# Nanobody design against a Wenyingzhuangia glyoxalase

Target, a glyoxalase from Wenyingzhuangia (possibly a single domain): MQNKQSLRPVITTAEINEHTSATEKFQNTVLRPVIKMQHHIIIALFNSYLKHSDFDINTLEKDKRMEFLKTVVSRNQHMRNQYVGIVSGMFTDEEFDHYLTNPAEYGRRIIQIIGQRLQDSY

Starting nanobody, numbered sequentially rather than by an antibody scheme: QVQLQESGGGLVQPGGSLRLSCAASGDISSILLLGWYRQSPGKQRELVATILRGGSTYHVYSVKGRFTISRENAKNAWYLQMNSLKPEDTGVYYCHAIQPVYPGSWGQGTQVTVSS

All structures and binding outcomes here were computed, and none was measured.

## 1. V101G and Y102F

These two CDR3 mutations were expected to enhance affinity, and the candidate became the running best. Binder Y102 had rested against target H52, whereas F102 made no lasting contact. G101 only grazed the target, where valine had held no stable contact. However, binder G104 gained a backbone-to-backbone hydrogen bond with target H52, suggesting that the loop had settled differently. Neither mutation could be credited alone.

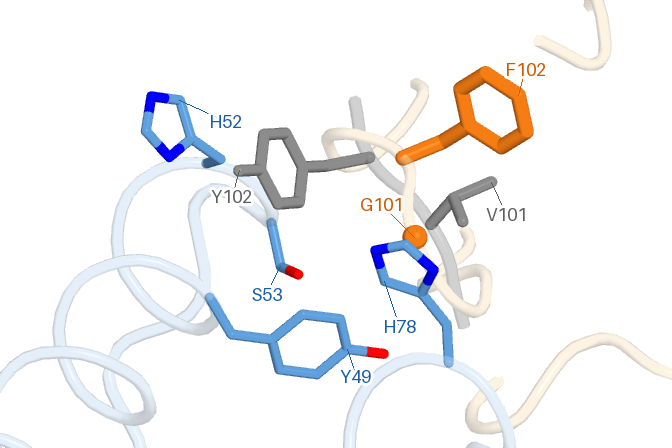
V101G and Y102F near target Y49, H52, S53 and H78, with old side chains gray, new ones orange and target residues blue. Each close-up shows one of several predicted models, with close polar atoms joined by dashes; only those that persist from model to model count as bonds in the text.

## 2. I98V and P100A

This CDR3 pair was also expected to enhance affinity and was carried forward. The smaller V98 gave up target Y49 but stayed against S53, F55 and F68, and A100 kept proline's contact with target N76. Trimming one side chain or freeing the backbone from proline may have eased the fit, though the contacts did not settle it.

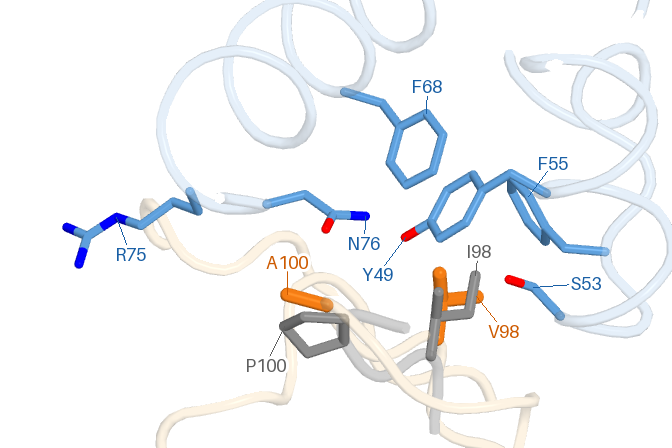
I98V and P100A with target Y49, S53, F55, F68, R75 and N76.

## 3. Q99K

A reduction in affinity was expected from Q99K in CDR3. Both glutamine and lysine bonded to target Y49 through their backbone, and binder A100 even gained a hydrogen bond to target N76. The contacts left the loss unexplained.

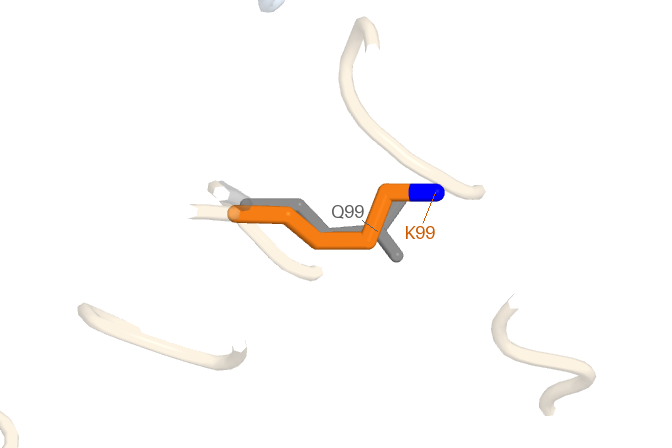
Q99K, with no target residue close enough to be drawn.

## 4. L33K and L52W

Together, L33K in CDR1 and L52W in CDR2 were expected to reduce affinity sharply, and the candidate could not be placed reliably on the target. Binder L33 had lain against target F55 and F68, and binder L52 against E67 and F68. A charge beside those aromatic rings, a bulky tryptophan, or both may have disrupted the fit.

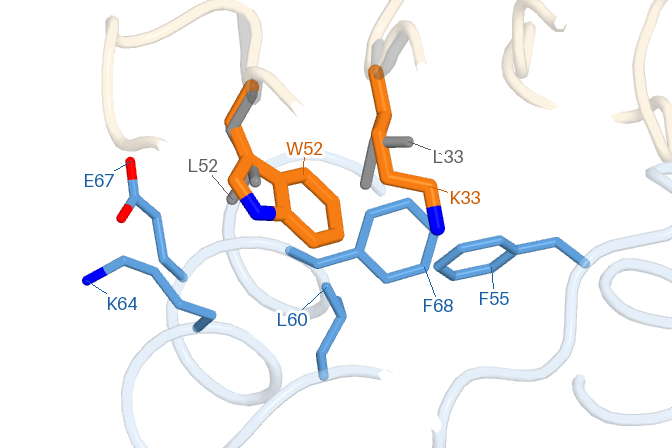
L33K and L52W, laid onto the earlier design's pose, with target F55, L60, K64, E67 and F68.

## 5. L33I and V98I

Although conservative, these mutations were expected to reduce affinity greatly. Both isoleucines still met target F55 and F68, with I33 adding L60 and I98 losing S53. In CDR2, binder L52 lost target F68, and binder S56 lost its hydrogen bond to target E67. This hydrophobic patch may be sensitive to shape, since isoleucine branches closer to the backbone than leucine and is larger than valine.

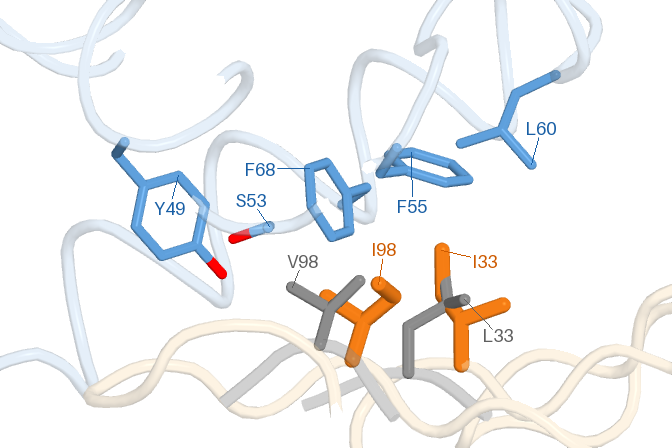
L33I and V98I with target Y49, S53, F55, L60 and F68.

## 6. Y58Q

Y58Q in CDR2 was expected to enhance affinity, making this candidate the running best. In the preceding design, the tyrosine had only leaned on target E61. Glutamine hydrogen-bonded to the backbone of target T59 and E61 and nestled against L60 and E61, while binder L33 also reached target L60. A flexible amide, able to both donate and accept hydrogen bonds, probably suited this loop's exposed backbone better than a rigid ring.

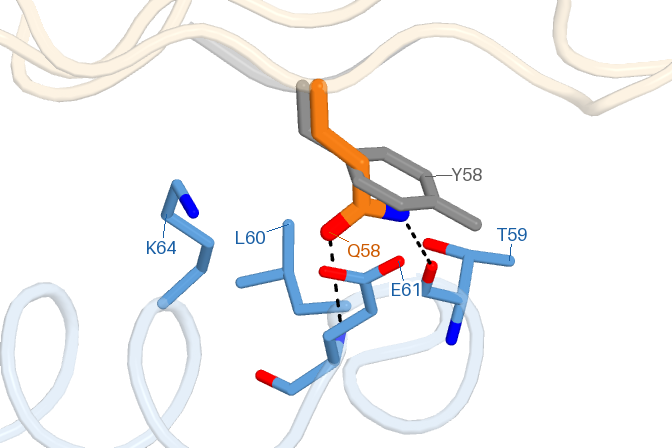
Y58Q with target T59, L60, E61 and K64.

## 7. R53Q

Affinity was expected to stay about the same with R53Q in CDR2, so the running best stood. The binder's arginine had touched target T71 and R75, bringing two positive charges together. Glutamine removed that pairing but kept only T71, so any relief may have been offset by lost packing.

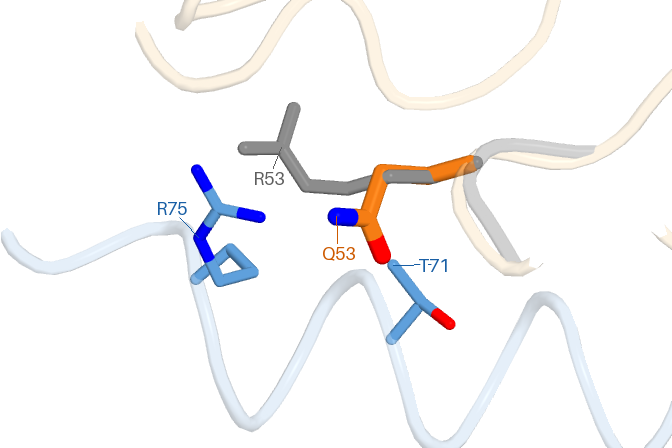
R53Q with target T71 and R75.

## 8. R53F

R53F likewise left expected affinity essentially unchanged and was not kept. Phenylalanine touched both target T71 and R75 without bringing a charge, though binder T50 lost target L60. The like-charge pairing therefore seemed to cost little.

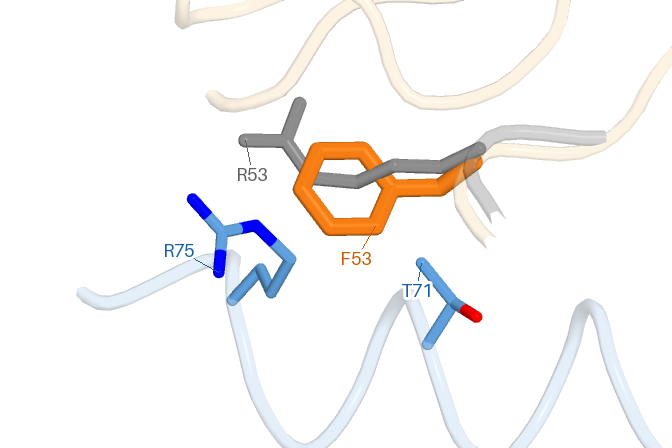
R53F with target T71 and R75.

## 9. Q58Y and G104S

This candidate was expected to reduce affinity markedly. The restored Y58 merely brushed target T59, giving up glutamine's hydrogen bonds, and binder L33 and T50 both lost target L60. In CDR3, S104 kept the backbone bond to target H52 and added hydrogen bonds to S53 and D54. Undoing Y58Q probably contributed to the loss, while serine's own effect remained unknown.

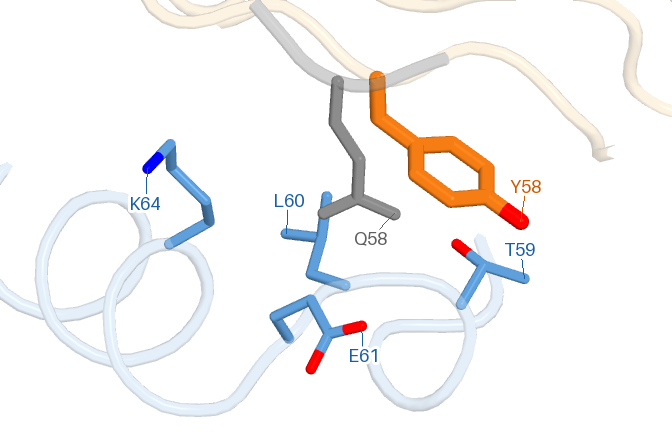
Q58Y with target T59, L60, E61 and K64.

## 10. Q58K and G104Y

A steep reduction in affinity was expected from this pair, which yielded no dependable binding arrangement. Lysine could not reproduce the amide's mix of donor and acceptor at target T59 and E61. Tyrosine added bulk where the binder's glycine had bonded to the backbone of target H52. Either could have been responsible.

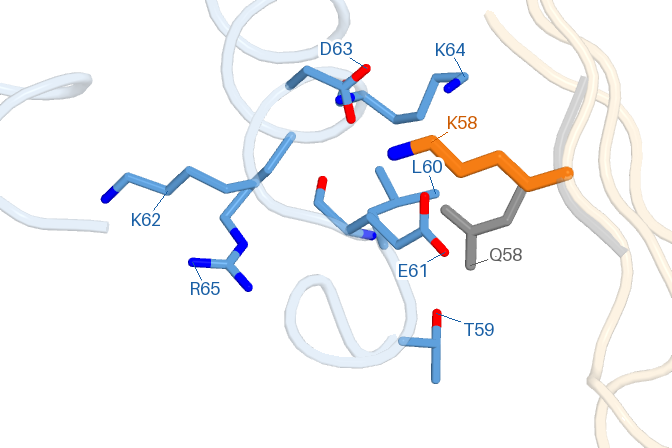
Q58K, laid onto the earlier design's pose, with target residues T59 through R65.

## 11. L32Y and L52F

Replacing these CDR1 and CDR2 leucines with aromatics was expected to reduce affinity. Y32 kept target T71 and V72 but traded R75 for Y49, while F52 added target L60 to K64, E67 and F68. Their binder neighbors L33, R53 and S56 each lost a contact, suggesting that the larger rings displaced surrounding packing.

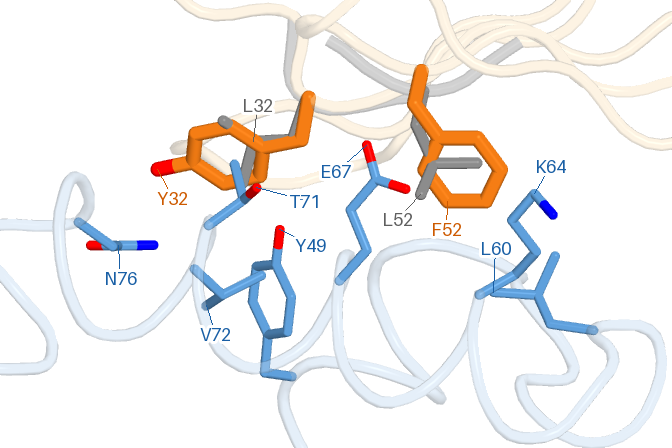
L32Y and L52F with target Y49, L60, K64, E67, T71, V72 and N76.

## 12. L32Q

On its own, L32Q was expected to reduce affinity. Leucine had sat against target T71, V72 and R75, whereas glutamine only skimmed Y49, F68, V72 and R75. A polar amide was probably a poor partner for the nonpolar parts of this helix.

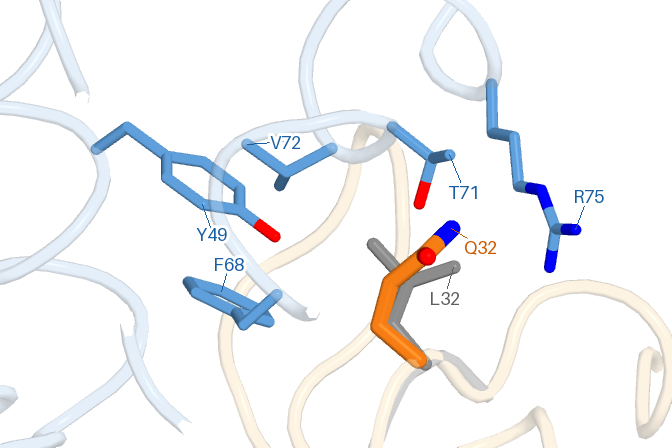
L32Q with target Y49, F68, T71, V72 and R75.

## 13. V98H and G104Q

These CDR3 mutations were expected to reduce affinity substantially. H98 kept target F55 and F68 and hydrogen-bonded to Y49. Q104 touched target S53 but lost the backbone bond to H52, and binder H96 lost its bond to the backbone of target S53. One or both larger side chains may have pushed the loop out of position.

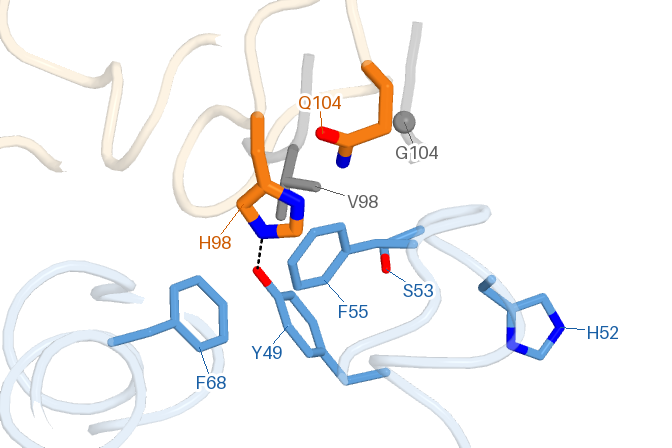
V98H and G104Q with target Y49, H52, S53, F55 and F68.

## 14. L52I and G101K

No real change in affinity was expected from this pair, and it was not adopted. I52 preserved leucine's contacts with target K64, E67 and F68. K101 reached target H78, where glycine had only grazed N76. Both seemed tolerated, although opposing effects could not be excluded.

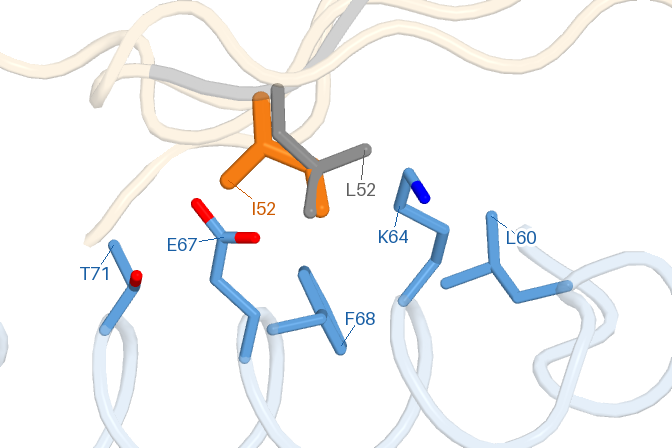
L52I with target L60, K64, E67, F68 and T71.

## 15. R53Y

With R53Y, expected affinity again held roughly steady, and arginine was retained. Tyrosine lay against target T71 and R75 and hydrogen-bonded to R75, while binder T50 lost target L60. Similar results from such different side chains suggested a permissive position.

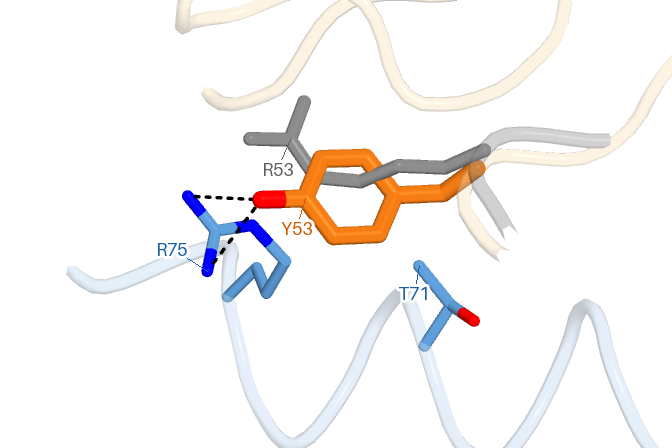
R53Y with target T71 and R75.

## 16. L33K

L33K alone was expected to reduce affinity severely. Of leucine's target partners F55, L60 and F68, lysine kept only F55, and binder L32, T50 and L52 each lost a contact too. Placing a charge in this hydrophobic patch was the likely cause. It could have accounted for the loss in candidate 4, leaving the effect of L52W unresolved.

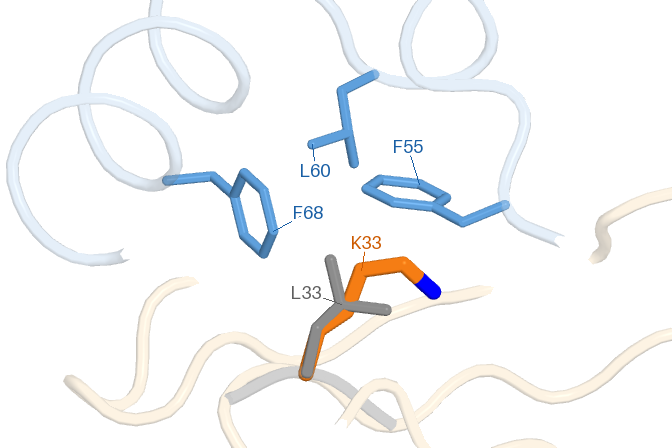
L33K with target F55, L60 and F68.

## The final design

Candidate 6 was the best overall, carrying Y58Q, I98V, P100A, V101G and Y102F. Its interface was predicted with confidence, and it was expected to enhance affinity greatly over the starting nanobody.

Final sequence: QVQLQESGGGLVQPGGSLRLSCAASGDISSILLLGWYRQSPGKQRELVATILRGGSTQHVYSVKGRFTISRENAKNAWYLQMNSLKPEDTGVYYCHAVQAGFPGSWGQGTQVTVSS

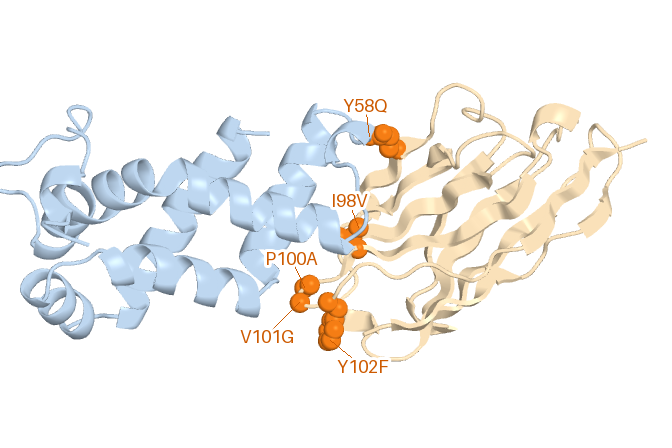
The final complex, with the target pale blue, the binder pale orange and side chains that differ from the start as orange spheres.

## What the predictions favored

The predictions favored compact aliphatic side chains around target F55, L60 and F68, supplied by binder L33, L52 and V98, with binder L32 against the neighboring T71 and V72. Lysine at binder position 33 and glutamine at 32 were each disfavored. So were paired mutations that enlarged or reshaped this core, although isoleucine at 52 appeared acceptable.

Around the core, the predictions favored glutamine at binder position 58, bonding to the backbone of target T59 and E61. The best design also kept hydrogen bonds from binder S56, H96, Q99, G104 and W106 to target E67, S53, Y49, H52 and D54, respectively. Lysine was disfavored at binder position 99. Glycine looked the safest choice at 104, though it was only ever replaced alongside another mutation. Binder position 53 accepted charged, polar and aromatic side chains with little predicted difference.